The surface this minibinder covers on its target, a DUF424 family protein from the DPANN group, is made mostly of β-strands, with neighbouring loops and a short helical stretch carrying aromatic side chains. The 69-residue binder pairs its first strand with a strand near the target's C-terminus, and lays its second strand and a helix against the adjoining surface.

Target sequence: MIVKVHSTPNGKLFAICDSDILGRVFEEKGRQLDLSSRFYQGEEMPEHELGKLLKDCYVINAVGKKSVAFLVRLKLIDDKNVMTIDNIPYAQCAISPL

Starting binder: MRIVQINGLKIGEKVELHFDDPEVARDLAAIVYNQYRTNKPEDFPFRIKIKYTKEGDKEKATVTIKRVK

A model of the two together, with the target as the first chain:
Amino acid sequence: MIVKVHSTPNGKLFAICDSDILGRVFEEKGRQLDLSSRFYQGEEMPEHELGKLLKDCYVINAVGKKSVAFLVRLKLIDDKNVMTIDNIPYAQCAISPL
Amino acid sequence: MRIVQINGLKIGEKVELHFDDPEVARDLAAIVYNQYRTNKPEDFPFRIKIKYTKEGDKEKATVTIKRVK
């Protein structure tokens, strides 16, 4: 998985995508997944390392079958709220105070 | 504290995301807009706002994403 970490005052924002879709643009019905954005231009990271870093996360933005499935397995994303564009799954989540 | 998914927001609910880098805030806002827009701009389900503030010599940003539809 390609992982870009953005630092914020409240923690780390993780931009995550499958390695085989980085740099691509997907469109469907006016909606767009633009993985050519610098927002996703990170480095290859194995799931083991990423799982450790996600224990201290603030925001996650994930695109791709492998990336989304991994986050569902960690229970950071509810499968019911996963969306698709051109059959590419994506989701965002954030830590929010009650 | 709780985990909130953007697609799971109910009407009237919002998230506020704080950034040290306004360029990252603008990128996130554009990404969310493009991922949820439709062929009918009036049907866009969120109100996305970026508020800029200064702390010393640095400009910071807060992105608010509110479900409105």
């Amino acid at each position: 998985m390609i992982v870009k970490v953005h630092s914020t005052p409240n923690g780390k924002l993780f931009a995550i995508c499958d390695s085989d879709i980085l740099g691509r643009v997907f469109e469907e019905k006016g909606r767009q997944l633009d993985l050519s954005s610098r927002f996703y231009q990170g480095e290859e990271m194995p799931e083991h390392e990423l799982g450790k870093l996600l224990k201290d996360c603030y925001v996650i933005n994930a695109v791709g079958k492998k990336s989304v499935a991994f986050l569902v397995r960690l229970k950071l994303i509810d499968d019911k709220n996963v969306m698709t564009i051109d059959n590419i799954p994506y989701a965002q989540c954030a830590i929010s105070p009650l | 504290m709780r985990i909130v998914q953007i697609n799971g927001l109910k009407i009237g609910e919002k998230v506020e995301l704080h950034f040290d880098d306004p360029e990252v805030a603008r990128d996130l806002a554009a990404i969310v807009y493009n991922q949820y827009r439709t062929n009918k701009p009036e049907d866009f389900p969120f109100r996305i706002k970026i508020k800029y503030t200064k702390e010393g010599d640095k400009e910071k940003a807060t992105v608010t994403i509110k479900r409105v539809k």

All structures and outcomes here are computed predictions, and real binding may differ. Each candidate is made from the best design so far, called the parent, and is compared with it.

The first candidate, L28F in the binder's helix, is about level with the parent by the score. Leucine rests against target F39, and phenylalanine keeps that contact while reaching target L13 and V59. Meanwhile, the salt bridge between binder E23 and target R38 disappears, so the wider packing comes with a possible cost. L28 stays.

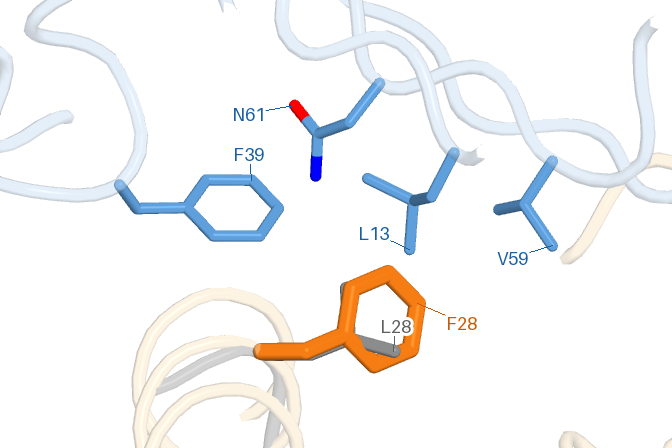
L28F near target L13, F39, V59 and N61, with the old side chain in gray, the new one in orange and target residues in blue. Dashes in these pictures mark polar contacts in a single prediction; only those that persist from model to model count as bonds in the text.

N34L, further along the helix, leaves predicted binding essentially unchanged. Both asparagine and leucine make a hydrogen bond from their backbone to that of target Q32, an interaction that needs neither side chain. Binder Y36 picks up packing against target Q92, but the parent is kept.

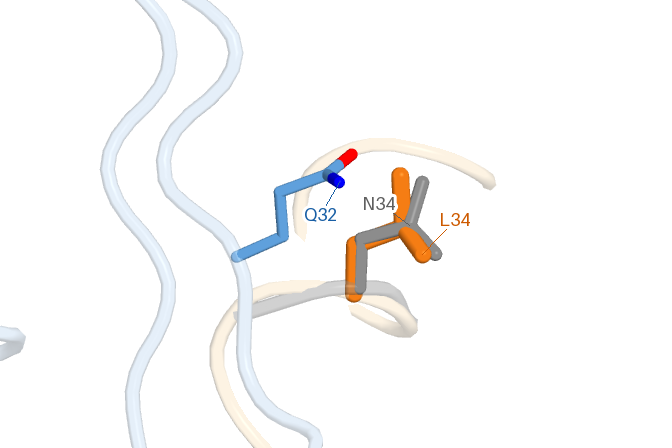
N34L beside target Q32.

In the loop after the helix, R37Y brings neither a predicted gain nor a loss. Arginine hydrogen-bonds to the backbone of target G30, whereas tyrosine lies against target G30 and R31. Ring packing seems to be an even trade for the polar contact, and R37 remains.

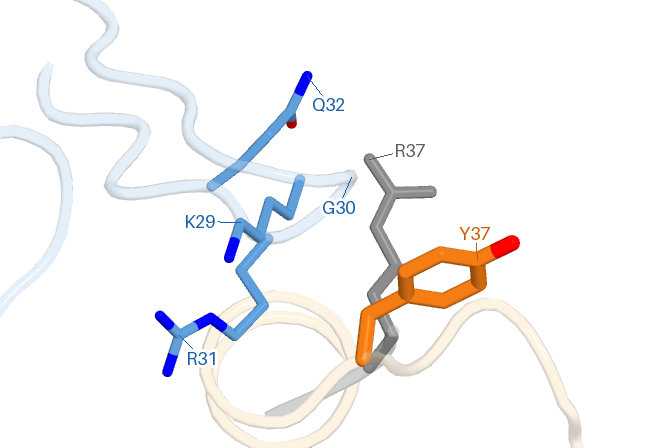
R37Y with target K29, G30, R31 and Q32.

The N34D candidate scores much like the parent. Aspartate is close to asparagine in shape but negatively charged, and it preserves the main-chain bond to target Q32. The charge finds no new partner on the target, and the substitution is set aside.

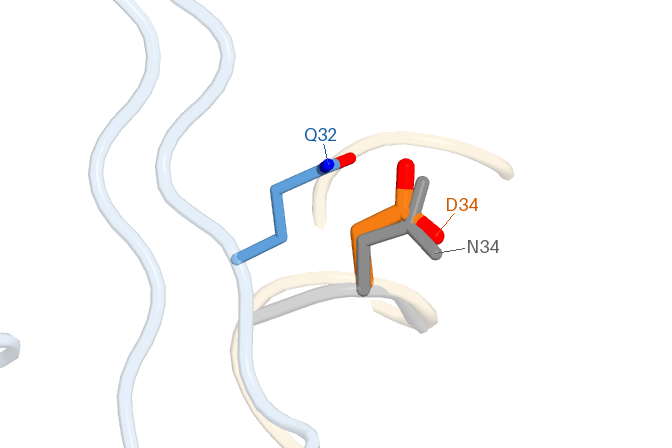
N34D next to target Q32.

I3R, in the binder's first strand, is predicted to strengthen binding. Isoleucine sits against target L76, C93 and I95, and arginine touches the same residues, so the contacts do not explain the gain. Arginine can suit such a nonpolar patch because its long hydrocarbon stem packs while its charged tip can remain in water. This candidate becomes the parent.

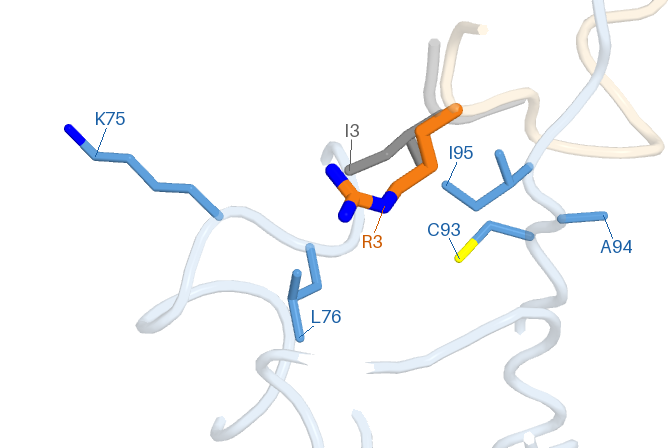
I3R among target K75, L76, C93, A94 and I95.

Next door, V4W gives a poorer predicted binder. Tryptophan retains valine's backbone pairing with target A94, adds packing on that residue and hydrogen-bonds to target S96. However, binder I6 loses its backbone bond to target Q92. The bulky ring may disturb the pairing of the strands, costing more than its own contacts return. Valine is kept.

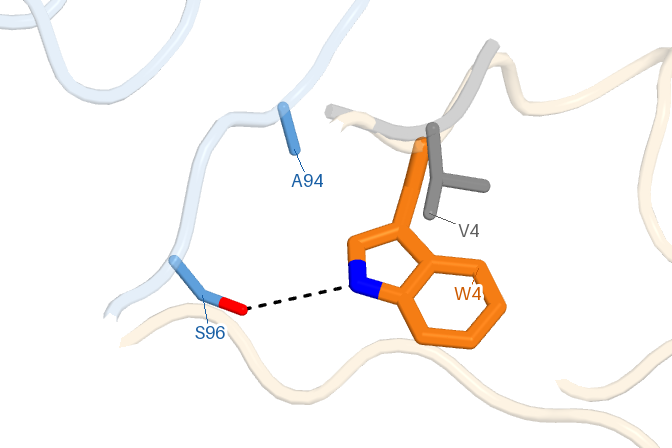
V4W alongside target A94 and S96.

L17I, in the second strand, is superior by the score. Leucine only grazes target Y58, V59 and A94, while isoleucine settles against Y58 and V59. Isoleucine branches closer to the backbone and favors strand conformations, which probably gives a snugger fit with no added volume. I17 joins R3 in the parent.

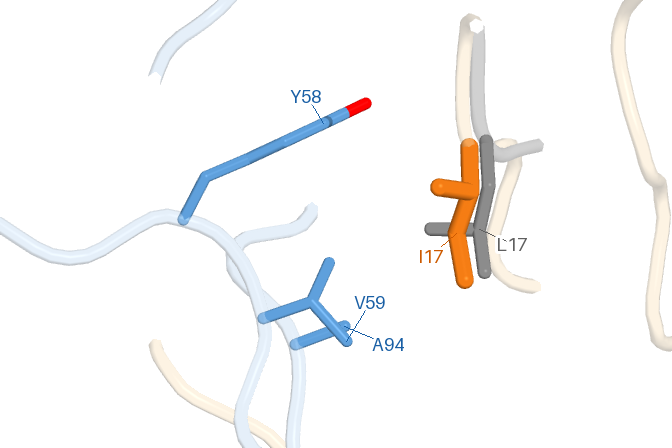
L17I facing target Y58, V59 and A94.

At the same position, I17R is a predicted loss. Arginine still meets target Y58 and V59, packs against A94, and hydrogen-bonds to target S96 and the backbones of Y58 and I95. Among the shifts elsewhere, binder E16 loses its backbone bond to target Y58, and binder R3 lets go of target I95. Accommodating a long, charged side chain here appears to unsettle nearby contacts, so I17 stays.

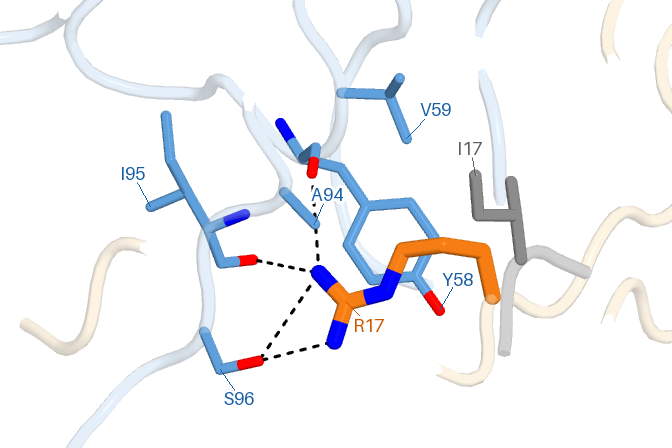
I17R with target Y58, V59, A94, I95 and S96.

Back in the helix, Q35N makes a better predicted binder. Glutamine packs against target L33 and Y90 and hydrogen-bonds to target Y40 and Q92, with its backbone also bonded to Y90. The shorter asparagine keeps the Y90 and Q92 interactions, gives up L33 and Y40, and bonds to the backbone of target Q32.

Binder Y36 also loses packing on target M83 and Y90. A plausible reading is that a well-placed amide next to the target's main chain is worth more than the contacts surrendered. N35 is carried forward.

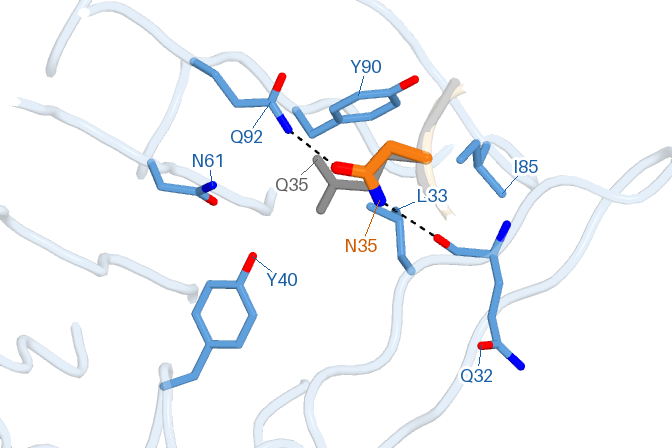
Q35N surrounded by target Q32, L33, Y40, Y90 and Q92.

H18T, in the second strand, is predicted to weaken binding. Threonine touches target P9 as histidine does, but the bond from this position's backbone to target Y58 is gone, and binder I17 slips off target Y58 and A94. New contacts from binder Q5 to target N81 and from binder F19 to target T8 apparently fail to compensate. Histidine may help seat this strand, and it is retained.

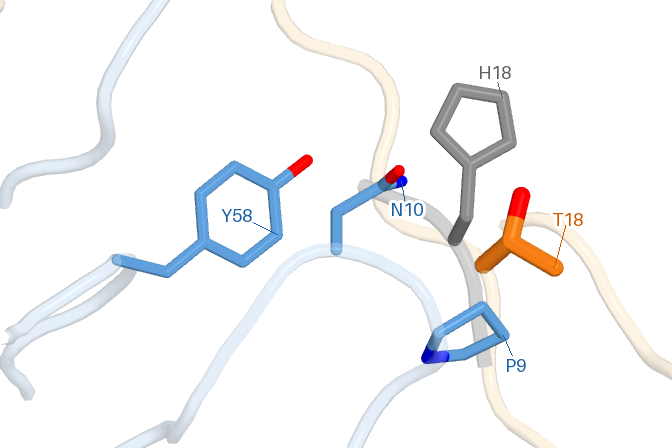
H18T near target P9, N10 and Y58.

The R3H candidate is inferior by the score. Histidine holds on to target L76 and I95 but misses C93, and binder I17 loses its contact with target A94. A short, rigid ring may cover this patch less well than a flexible arginine, which remains in place.

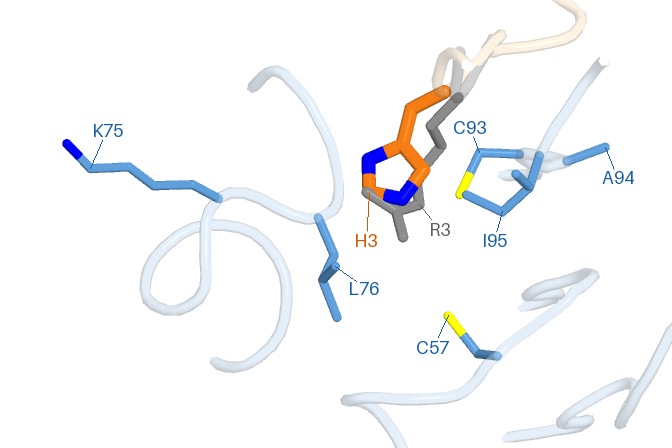
R3H with target L76, C93, A94 and I95.

L28F, tried on the updated parent, again makes little predicted difference. Phenylalanine adds target V59 to the existing contact with target F39, and binder D20 comes to rest on target T8. No salt bridge is lost this time, which suggests that the larger ring simply offers little over leucine. The parent is unchanged.

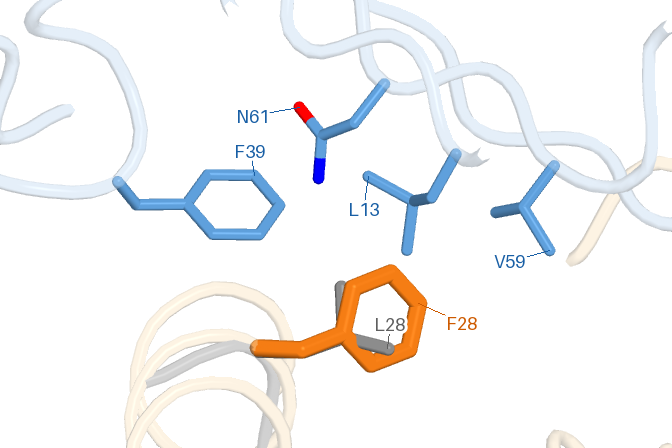
L28F amid target L13, F39, V59 and N61.

With N39E, in the loop beyond the helix, the score hardly moves. Asparagine only brushes target K29 and G30, and glutamate makes no lasting contact with the target despite the nearby lysine. Binder Y36 regains its packing on target Y90, but the candidate is not adopted.

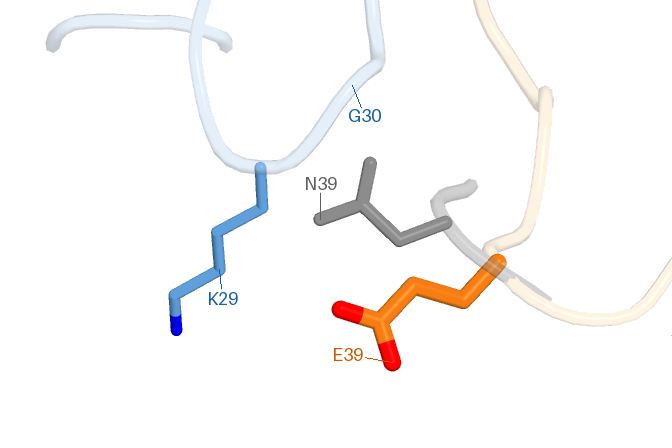
N39E near target K29 and G30.

R3I, which restores the starting residue, yields a poorer predicted binder. Isoleucine contacts target L76 and C93 but not I95, while binder I17 loses target A94 and binder D20 gains target T8. Isoleucine does reach I95 in the starting design, so that missing contact cannot be the whole explanation. Arginine is now preferred in two different backgrounds, and it stays.

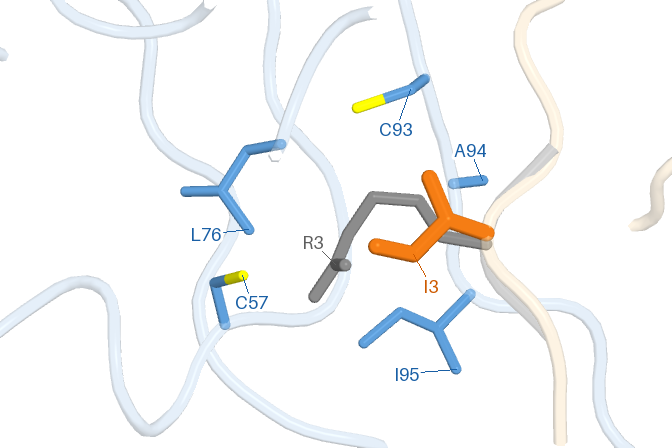
R3I among target C57, L76, C93, A94 and I95.

Repeating N34L on the current parent has no clear effect on predicted binding. The main-chain bond to target Q32 persists, and leucine finds nothing on the target to pack against. A hydrophobic side chain presumably needs a matching surface to be useful, and N34 is kept.

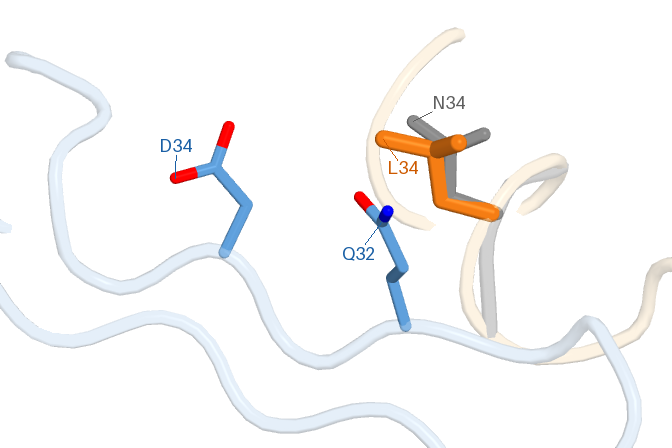
Binder substitution N34L beside the target's Q32 and D34.

Y36H, at the end of the helix, roughly ties with the parent by the score. In this parent, tyrosine makes only glancing contact with target R31, M83, Y90 and Q92. Histidine packs against M83 and hydrogen-bonds to Q92. The contacts do not reveal why these firmer interactions bring no benefit, and Y36 remains.

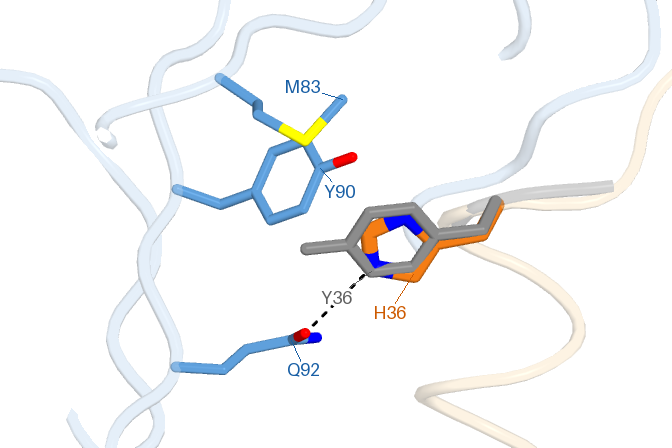
Y36H with target M83, Y90 and Q92.

The double substitution N39E/F44D is a predicted gain. Glutamate now lies against target K29, which asparagine only skims, while loop position 44 has no stable target contact as either phenylalanine or aspartate. Binder N7 gains packing on target N81, and binder Y36 on target Y90 and Q92, although binder H18 loses target P9.

The added negative charge may suit the target lysine, or the loop may sit differently without its phenylalanine. N39E alone makes little difference on this same parent, so F44D appears to be needed, but whether it would suffice by itself is untested. Both substitutions enter the parent.

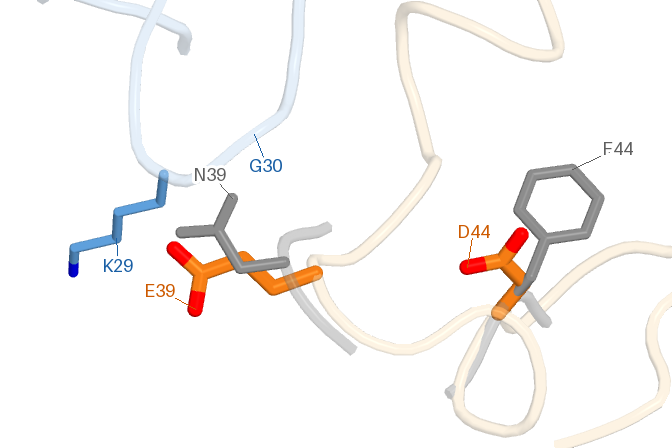
N39E/F44D, shown with target K29 and G30.

R37K is neither superior nor inferior by the score. Lysine preserves the positive charge, the packing on target G30 and the backbone bond to target R31, but lacks arginine's hydrogen bond to the G30 backbone. As with tyrosine at this position, that bond looks dispensable. The parent keeps R37.

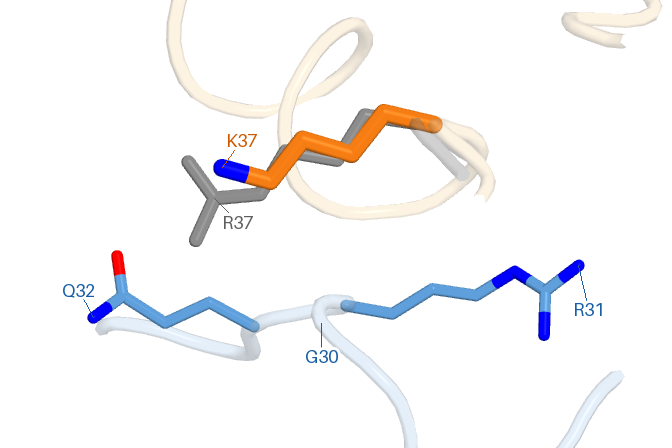
R37K next to target G30, R31 and Q32.

The best design overall carries I3R/L17I/Q35N/N39E/F44D. It is a far better predicted binder than the starting design, and its interface is modelled with confidence.

Final binder: MRRVQINGLKIGEKVEIHFDDPEVARDLAAIVYNNYRTEKPEDDPFRIKIKYTKEGDKEKATVTIKRVK

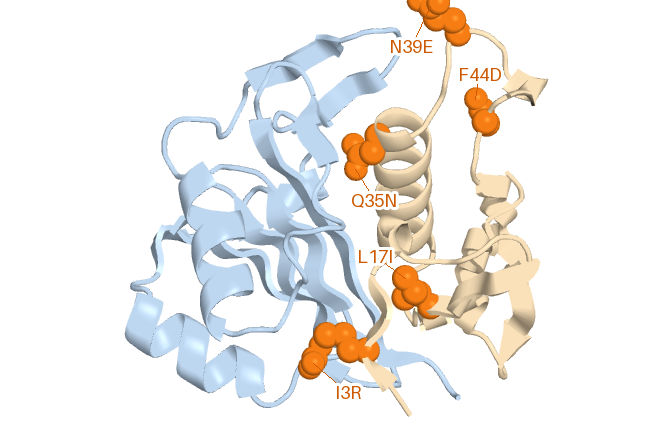
The final complex, with the target in pale blue, the binder in pale orange and the side chains of I3R/L17I/Q35N/N39E/F44D as orange spheres.

Against this target, the predictions favor an intact strand pairing, with the backbones of binder R2, V4 and I6 bonded to target S96, A94 and Q92. Binder position 3 does better with arginine than with isoleucine or histidine over target L76, C93 and I95. The second strand is best served by a compact, branched hydrophobic residue at 17, isoleucine against target Y58 and V59, and by histidine at 18, with the backbones of binder E16 and H18 bonded to Y58.

In the helix, the favored design places nonpolar L28 and I31 against target F39, acidic E23 and D27 beside target R38, and a short amide at 35 between target Q32 and Q92. Acidic residues at binder positions 39 and 44 are favored together, while the substitutions tried at 28, 34, 36 and 37 make little difference. The changes to avoid include a bulky ring at 4, a long charged side chain at 17 and threonine at 18. Each adds contacts somewhere, but each also costs a hydrogen bond from the binder's backbone and is predicted to weaken binding.